# Recognition of a Rotaria DNA-PKcs domain protein by a minibinder

The target, a DNA-PKcs N-terminal domain-containing protein from Rotaria, possibly represented here by a single domain: MTDSSSASNFDNYIVELHENLDRLRDISDVDEQSSTIIADLAQAYSEHPSPMQTAMCLSALFCGQKNILTFLRRSCSKTELKKTKVEILQFLKFFVESAGVKILPHAVELKTVLLTIFNVDNASDVRASIFPVLSQLMELSAGSSDMQNEVDKMATTFLDQIGLQSSKAAATS

The starting binder, of 82 residues: MVSERFEELKRRFRRDKRAGIIEFRDAGDYIIARYPDGSYSFVDSDGEIYRFENKRDIALFYLKYASNSPRDRARLKRYFRR

Backbone model:
Amino acid sequence: MTDSSSASNFDNYIVELHENLDRLRDISDVDEQSSTIIADLAQAYSEHPSPMQTAMCLSALFCGQKNILTFLRRSCSKTELKKTKVEILQFLKFFVESAGVKILPHAVELKTVLLTIFNVDNASDVRASIFPVLSQLMELSAGSSDMQNEVDKMATTFLDQIGLQSSKAAATS
Amino acid sequence: MVSERFEELKRRFRRDKRAGIIEFRDAGDYIIARYPDGSYSFVDSDGEIYRFENKRDIALFYLKYASNSPRDRARLKRYFRR
């Protein structure tokens, strides 16, 4: 009965999020507005996790030219966007956990963005927010026979980034 | 704060690293080490040692442990208790 009204509100949150994220830095109100919209989207999704809402989130997060991963990629070194990056990553933790295997077609792109942020972003809050998302993504990928090579690549890259690599570095210490 | 056992293990890992036997990273309140045979150890702040045979398993354990949930850490440790 009210499902079309609820879906319309959900569409509005997605549109507003993309519009706010296209407004870049130098505007602190944009960061706060984006965080509010991300929180509202996350709450609306958790209350109504329908197949349609899951597909809309997959589209907004991973498909099209202006998806959330594009924003995360562009914002890697931008310290003024720290709060928004953390909020997106916290939503991604929840969404990846909830969407399950539906994430797998996007796993390589998602993994690449997460590891890029971890490597180049100096903010401890942002780096710490990467761990739960990457962990869930690796677990989901490990359950798929098609993803075994990618899981090995994720593990190798992550261990390299935390310094568990290279006999040369060990020999000089 | 870390335990006396943790500090003793840290000293042993430092000696082994100087001898070229292992690679290790000290994160302050936990340690992760890599051995020549391709296996790994993780040491928590209490000095408990968890062994892993491959990169996949240690990476998953590390990512879960480094998460900020004490509940998840407790569950993770119970799974790997001897």

The site combined a largely hydrophobic helical surface, including target Phe131, Met138, Phe158 and Leu159, with a loop running from Gly163 to Ser167. The binder laid its second helix across the helical surface and its strands against the loop. At the margins, binder Arg56 and Lys64 formed salt bridges with target Asp152 and Glu139, respectively.

All structures and binding effects described here were computed, not measured. Each candidate was built from the current lead, initially the starting binder, and compared with it.

## Glu23→Tyr and Arg25→Glu

After Glu23→Tyr and Arg25→Glu, the binder was predicted to hold the target more loosely than the current lead did. Arg25, on the first strand, had donated a hydrogen bond to the backbone of target Ile162, which a charged glutamate cannot do. Tyr23 reached target Ile162 and Gly163, but the binder moved, and its Ile32 and Tyr40 lost contact with target Leu164.

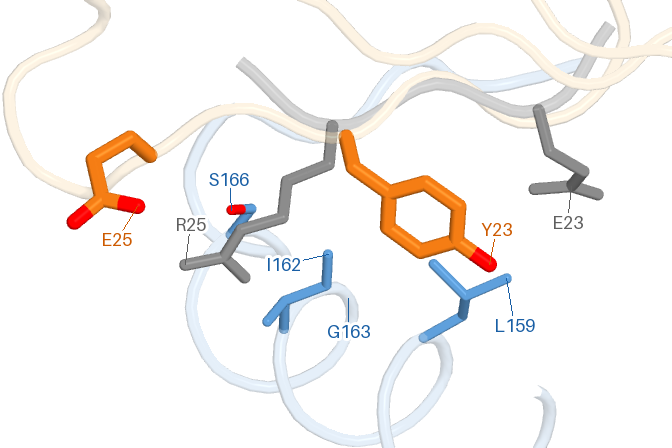
Glu23→Tyr and Arg25→Glu near target Ile162, Gly163 and Ser166, with the old binder overlaid on the new pose (old side chains gray, new ones orange, target residues blue). Only one of the repeated predictions is pictured each time, with dashes for its possible hydrogen bonds; the discussion ignores those that don't recur across predictions.

## Arg25→Trp, Arg56→Met, Ala66→Val and Ser67→Ile

Modeled together, Arg25→Trp, Arg56→Met, Ala66→Val and Ser67→Ile appeared to impair binding severely. No reliable complex emerged, so only the old contacts offered clues. Arg56, on the second helix, had paired with target Asp152 and hydrogen-bonded to the side chain and backbone of Gln148. Methionine could replace its hydrocarbon stem but not its charged tip.

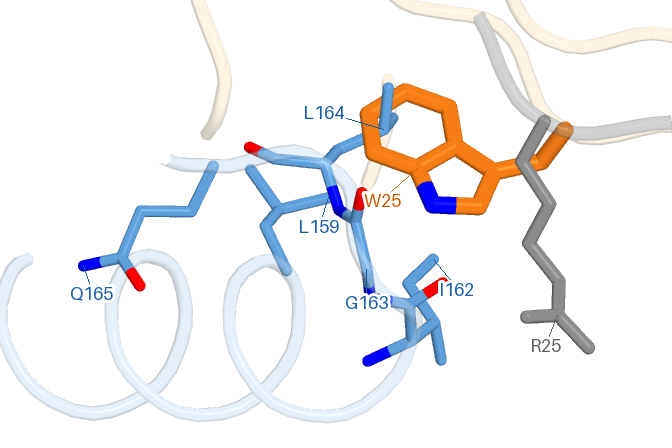
Arg25→Trp near target Ile162 and Leu164, with the variant overlaid on the earlier pose.

## Lys17→Phe, Arg56→Asp, Leu63→Val and Lys64→His

Introducing Lys17→Phe, Arg56→Asp, Leu63→Val and Lys64→His brought a steep decline in predicted binding. The binder could not be placed with confidence. Both of its salt bridges were probably sacrificed, and valine shortened Leu63, which had nestled among target Phe131, Leu134, Ser135 and Phe158. Lys17 had lain in a loop without lasting target contact.

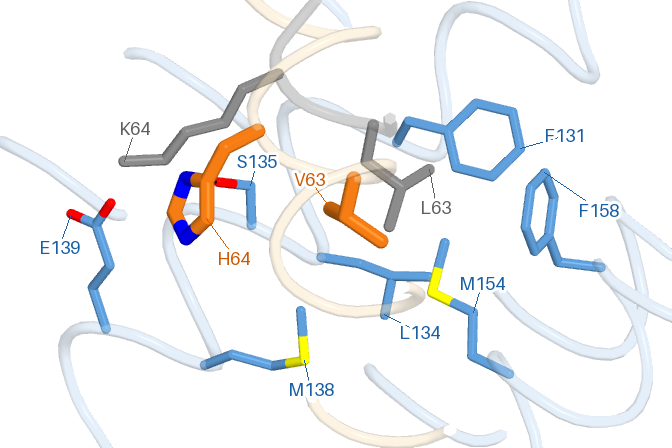
Leu63→Val and Lys64→His beside target Phe131, Glu139 and Phe158.

## Ile32→Leu and Leu60→Ile

With Ile32→Leu and Leu60→Ile, the binder's computed grip was looser than the current lead's. On the second strand, Leu32 only grazed target Leu164, against which isoleucine had rested. Ile60 still met target Met138, and binder Arg34 gained contact with target Ser166. Since both swaps exchanged isomers, shape seemed to matter as well as hydrophobicity.

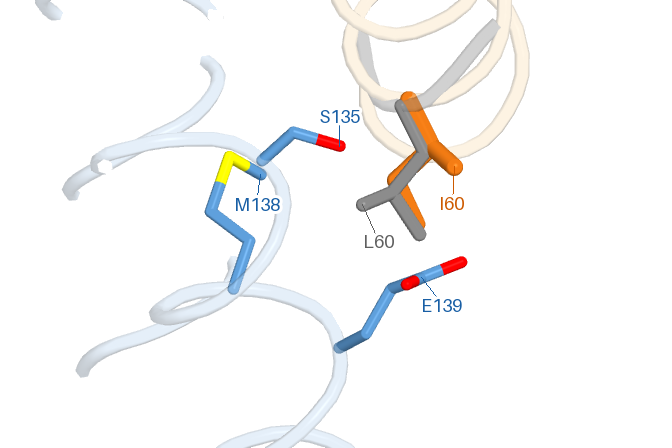
Leu60→Ile beside target Ser135, Met138 and Glu139.

## Ala59→Ser and Leu63→Gln

The next candidate combined Ala59→Ser and Leu63→Gln, which appeared in the model to weaken binding greatly. No dependable arrangement was found. Ala59 had faced target Ala155 and Leu159, beside the hydrophobic patch occupied by binder Leu63. Burying polar groups there would probably cost them their water without supplying new hydrogen-bond partners.

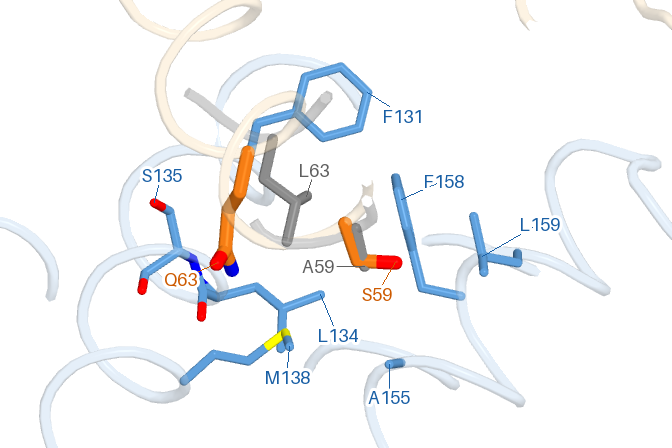
Ala59→Ser and Leu63→Gln near target Phe131, Ala155 and Phe158, with the variant overlaid on the earlier pose.

## Glu23→Lys and Arg34→Glu

Introducing the charge reversals Glu23→Lys and Arg34→Glu produced a large fall in predicted binding. Both strand residues had brushed target Leu164, and neither replacement stayed in touch with the target, while binder Leu60 gained contact with target Glu139. These small differences did not explain so large a loss.

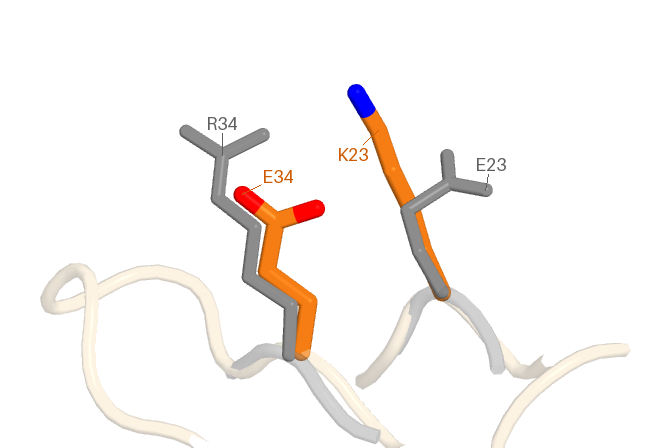
Glu23→Lys and Arg34→Glu, with the old binder overlaid on the new pose and no target residue near enough to be drawn.

## Glu23→Asp, Arg34→Ser, Pro36→Lys and Ala66→Leu

After Glu23→Asp, Arg34→Ser, Pro36→Lys and Ala66→Leu, the binder was expected to hold on more tightly than the current lead did. Asp23 and Ser34 both settled against target Leu164 and hydrogen-bonded to the backbone of Gln165, suggesting that short polar side chains let the loop approach. Leu66 kept alanine's contact with target Phe131, while Lys36 only skimmed target Ser167.

Elsewhere, binder Ile22 gained contacts with the loop, and binder Ser67 hydrogen-bonded to the backbone of target Phe131. Binder Arg25 and Ala59 lost their packing with target Ile162 and Leu159, respectively. No single mutation could be credited, and all four were carried into the new lead.

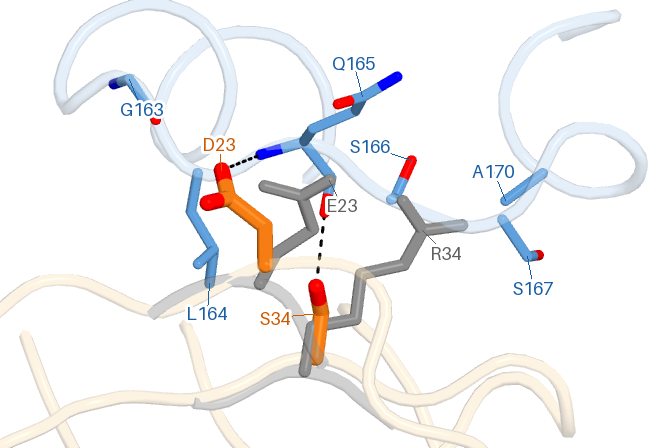
Glu23→Asp and Arg34→Ser beside target Leu164, Gln165 and Ser166.

## Ile22→Ser, Tyr40→Leu, Lys55→Met and Arg56→Gly

Modeling Ile22→Ser, Tyr40→Leu, Lys55→Met and Arg56→Gly indicated badly impaired binding. The binder's position became uncertain. Ile22 had lain along the target loop, Tyr40 on the third strand had bridged target Leu159 and Leu164, and Lys55 had leaned on target Thr156 and Leu159. Glycine also removed the polar network of Arg56 and may have loosened the helix.

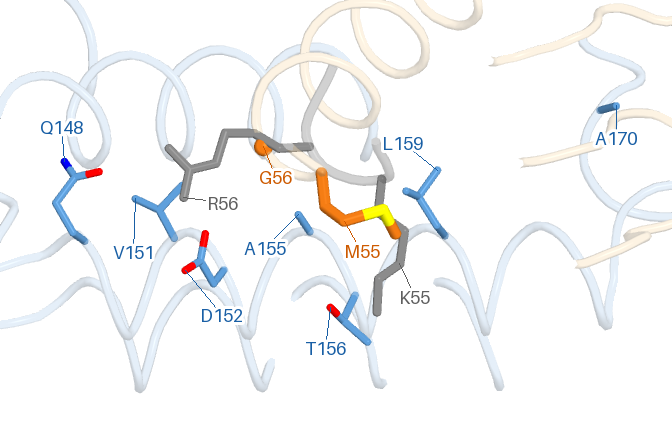
Lys55→Met and Arg56→Gly near target Gln148, Asp152 and Leu159.

## Asp23→Leu, Arg25→Lys, Ser34→Asp and Leu63→Asp

Introducing Asp23→Leu, Arg25→Lys, Ser34→Asp and Leu63→Asp gave a sharp decline in computed binding. No credible complex resulted. Asp63 would have pushed a charge into the target's hydrophobic patch, and the mutations at 23 and 34 replaced both binder residues bonded to target Gln165.

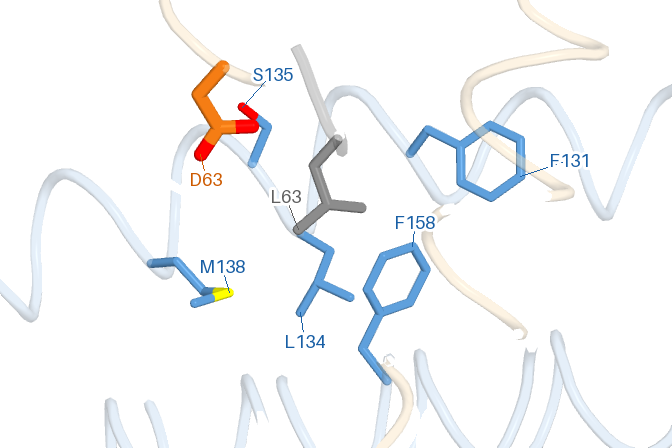
Leu63→Asp among target Phe131, Leu134 and Phe158, with the variant overlaid on the earlier pose.

## Asp23→Glu, Phe24→Leu, Arg25→Lys and Ala59→Val

After Asp23→Glu, Phe24→Leu, Arg25→Lys and Ala59→Val, the predicted hold was weaker than the current lead's. Val59 reached beyond target Ala155 to Met138, Phe158 and Leu159. However, the binder sat differently: its Glu23 and Leu24 left the target, Lys25 moved to target Leu159, and Ile22 and Ser34 lost packing with the loop. These losses plausibly outweighed the fuller helical contact.

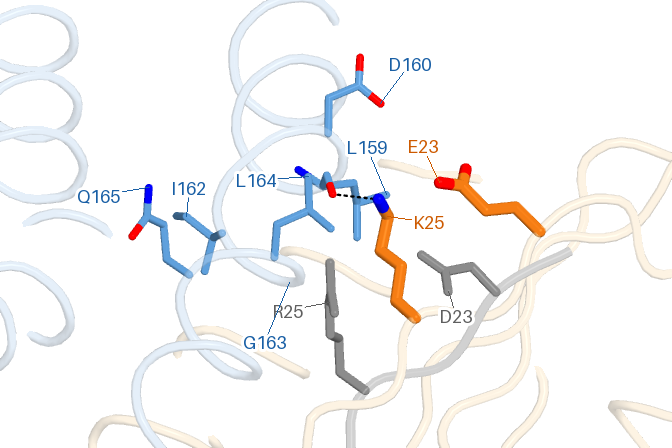
Asp23→Glu and Arg25→Lys near target Leu159, Leu164 and Gln165.

## Phe24→Val, Gly38→Asn, Arg56→His and Ser67→Arg

In the model, Phe24→Val, Gly38→Asn, Arg56→His and Ser67→Arg appeared to damage binding heavily. No trustworthy placement was obtained. Phe24 and Gly38 had only skirted the target loop, so the helix offered likelier causes. Histidine lacks the reach and dependable charge that Arg56 had presented to target Asp152, and arginine was a bulky substitute for Ser67 beside target Phe131 and Pro132.

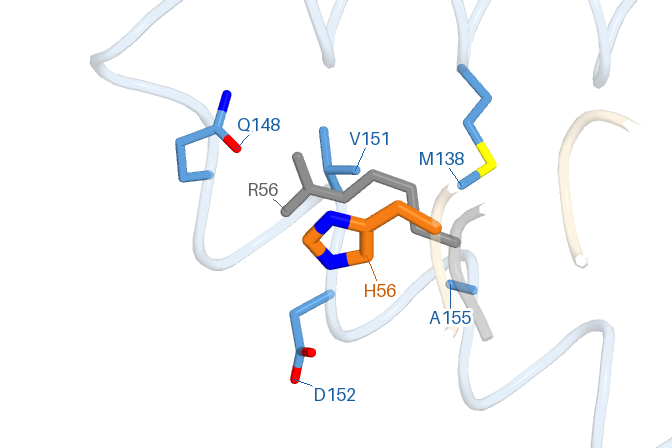
Arg56→His near target Gln148, Val151 and Asp152.

## Tyr40→His, Lys55→Ile, Leu66→Tyr and Ser67→Gln

Introducing Tyr40→His, Lys55→Ile, Leu66→Tyr and Ser67→Gln caused a large drop in predicted binding. The binder repositioned, with His40 and Tyr66 disengaged and Gln67 touching target Phe131 without serine's hydrogen bond. Ile55 met target Asp152, Ala155 and Leu159, and binder Arg25 found a salt bridge with target Asp160. These gains apparently could not offset the losses, which included loop packing by binder Ile22 and Asp23.

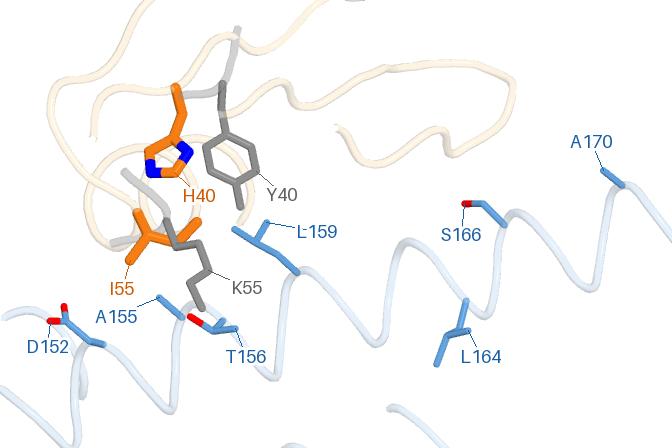
Tyr40→His and Lys55→Ile near target Ala155, Leu159 and Leu164.

## Lys55→Tyr and Leu63→Phe

With Lys55→Tyr and Leu63→Phe, the binder was computed to hold on far more loosely than the current lead did. Its location was unresolved. Phenylalanine preserved hydrophobicity at position 63, but its rigid ring may have fitted poorly between target Phe131 and Phe158. Tyr55 could equally have crowded target Thr156 and Leu159.

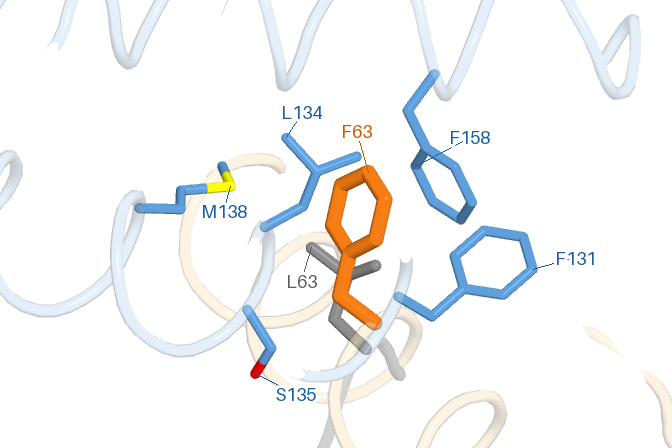
Leu63→Phe among target Phe131, Leu134 and Phe158.

## Lys55→Gln and Leu63→Lys

The modeled pair Lys55→Gln and Leu63→Lys appeared to impair binding profoundly. No convincing complex formed. Glutamine was a fairly mild replacement beside target Thr156 and Leu159, so the likelier cause was a charge where Leu63 had enjoyed mostly nonpolar surroundings.

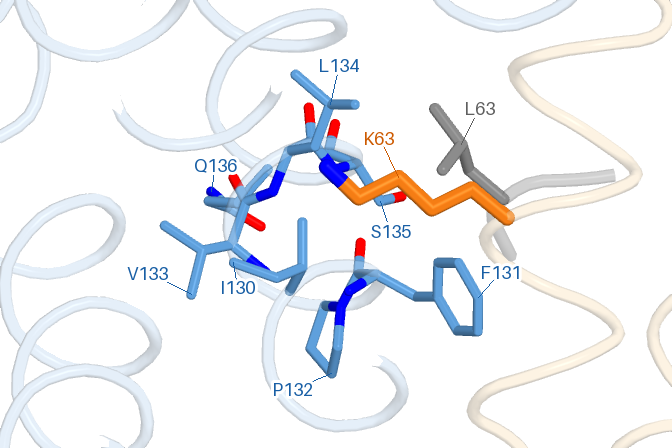
Leu63→Lys near target Phe131, Leu134 and Ser135, with the variant overlaid on the earlier pose.

## Arg25→Ile, Arg56→Ile, Leu60→Tyr and Leu63→Ser

Introducing Arg25→Ile, Arg56→Ile, Leu60→Tyr and Leu63→Ser led to a severe decline in expected binding. The model settled on no firm arrangement. Ile56 could not pair with target Asp152, Ser63 probably left the hydrophobic patch underfilled, and Tyr60 added bulk where leucine had met target Met138 and Glu139.

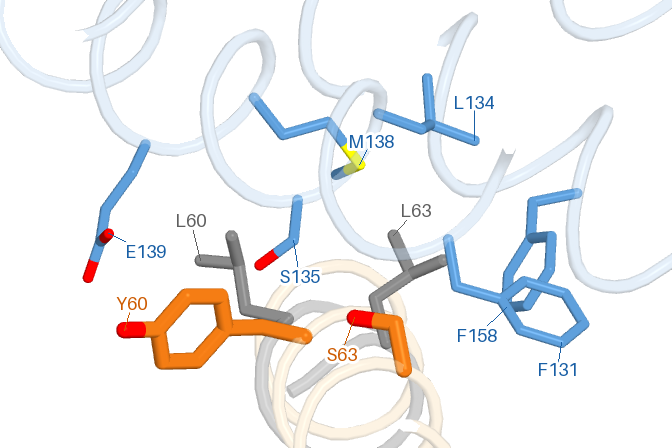
Leu60→Tyr and Leu63→Ser near target Phe131, Met138 and Glu139, with the variant overlaid on the earlier pose.

## Ile58→Phe and Ala59→Val

After Ile58→Phe and Ala59→Val, the binder was predicted to grip more tightly than the current lead did. Phe58 retained isoleucine's contact with target Leu159. Val59 again extended from target Ala155 to Met138, Phe158 and Leu159, this time with the loop contacts preserved, although binder Lys55 lost its packing with target Thr156. Valine probably filled space that alanine had left, but its contribution was not separated from that of Phe58. Both mutations entered the new lead.

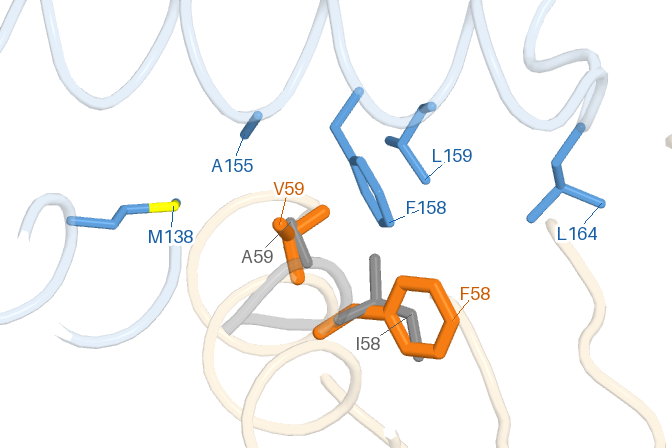
Ile58→Phe and Ala59→Val against target Met138, Ala155, Phe158 and Leu159.

## Ser34→Ala and Leu60→Val

When modeled, Ser34→Ala and Leu60→Val appeared to weaken binding. Lacking a hydroxyl, Ala34 gave up the hydrogen bond to target Gln165, and it no longer rested against Leu164. The shorter Val60 kept target Met138 but lost Glu139. Either trimming could have accounted for the decline.

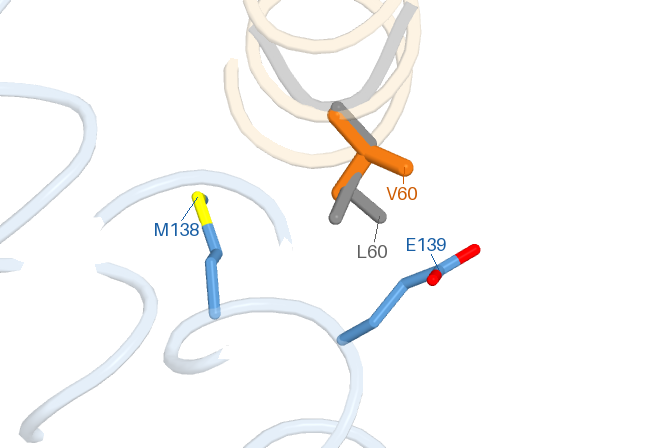
Leu60→Val beside target Met138 and Glu139.

## Arg25→Trp, Tyr40→Arg, Leu63→Tyr and Leu66→Ile

Introducing Arg25→Trp, Tyr40→Arg, Leu63→Tyr and Leu66→Ile brought a major decline in predicted binding. The binder had no well-defined placement. Arg40 would have set a charge against target Leu159 and Leu164, and Tyr63 a large, polar-tipped ring into the patch leucine had filled. Arg25 had by then made only glancing contacts, while Leu66 had rested on target Phe131.

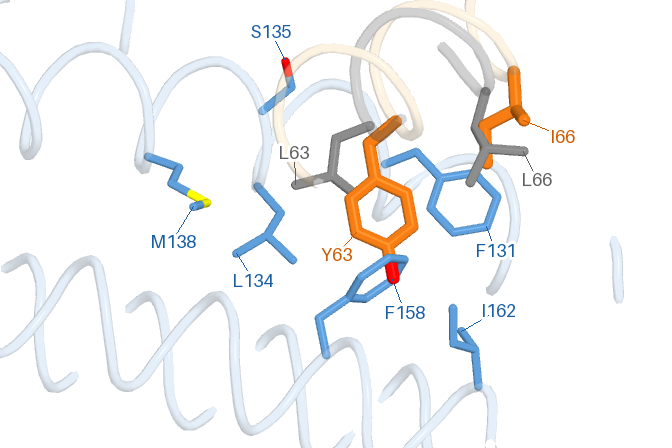
Leu63→Tyr and Leu66→Ile near target Phe131, Phe158 and Ile162, with the variant overlaid on the earlier pose.

## What the target asked of a binder

The best design carried Glu23→Asp, Arg34→Ser, Pro36→Lys, Ile58→Phe, Ala59→Val and Ala66→Leu. It had a confidently modeled interface and was predicted to bind better than the starting binder.

Its sequence: MVSERFEELKRRFRRDKRAGIIDFRDAGDYIIASYKDGSYSFVDSDGEIYRFENKRDFVLFYLKYLSNSPRDRARLKRYFRR

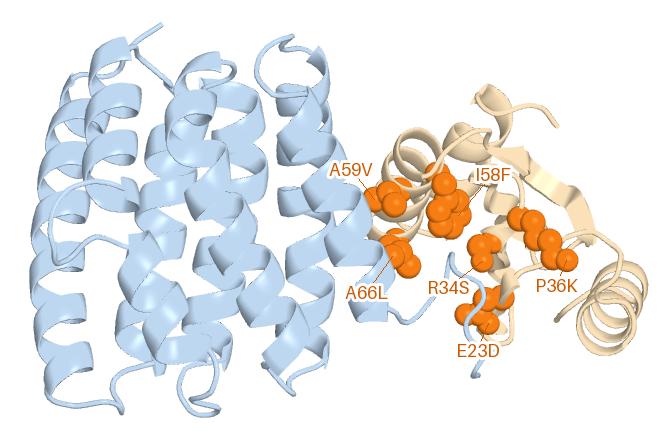
The final complex, with the target pale blue, the binder pale orange and side chains that differ from the start as orange spheres.

On the binder's helix, the predictions favored a closely fitted hydrophobic face: Leu63 among target Phe131, Leu134 and Phe158, supported by Phe58, Val59, Leu60, Tyr62 and Leu66. Around it they favored Arg56 for target Gln148 and Asp152, Lys64 for Glu139, Lys55 for a hydrogen bond to Thr156, and a small Ser67 for the backbone of Phe131. On the strands, they favored short polar residues, Asp23 and Ser34, bonded to the backbone of target Gln165, with Ile22, Ile32 and Tyr40 cradling the loop.

The predictions argued most consistently against replacing binder Leu63, whether with smaller, aromatic, polar or charged residues, or Arg56. Every such candidate fared far worse, although each carried other mutations too. They also disfavored, with the same caveat, β-branched residues at binder position 60, replacement of Tyr40, and long side chains at 23 and 34 that could keep the target's loop at a distance.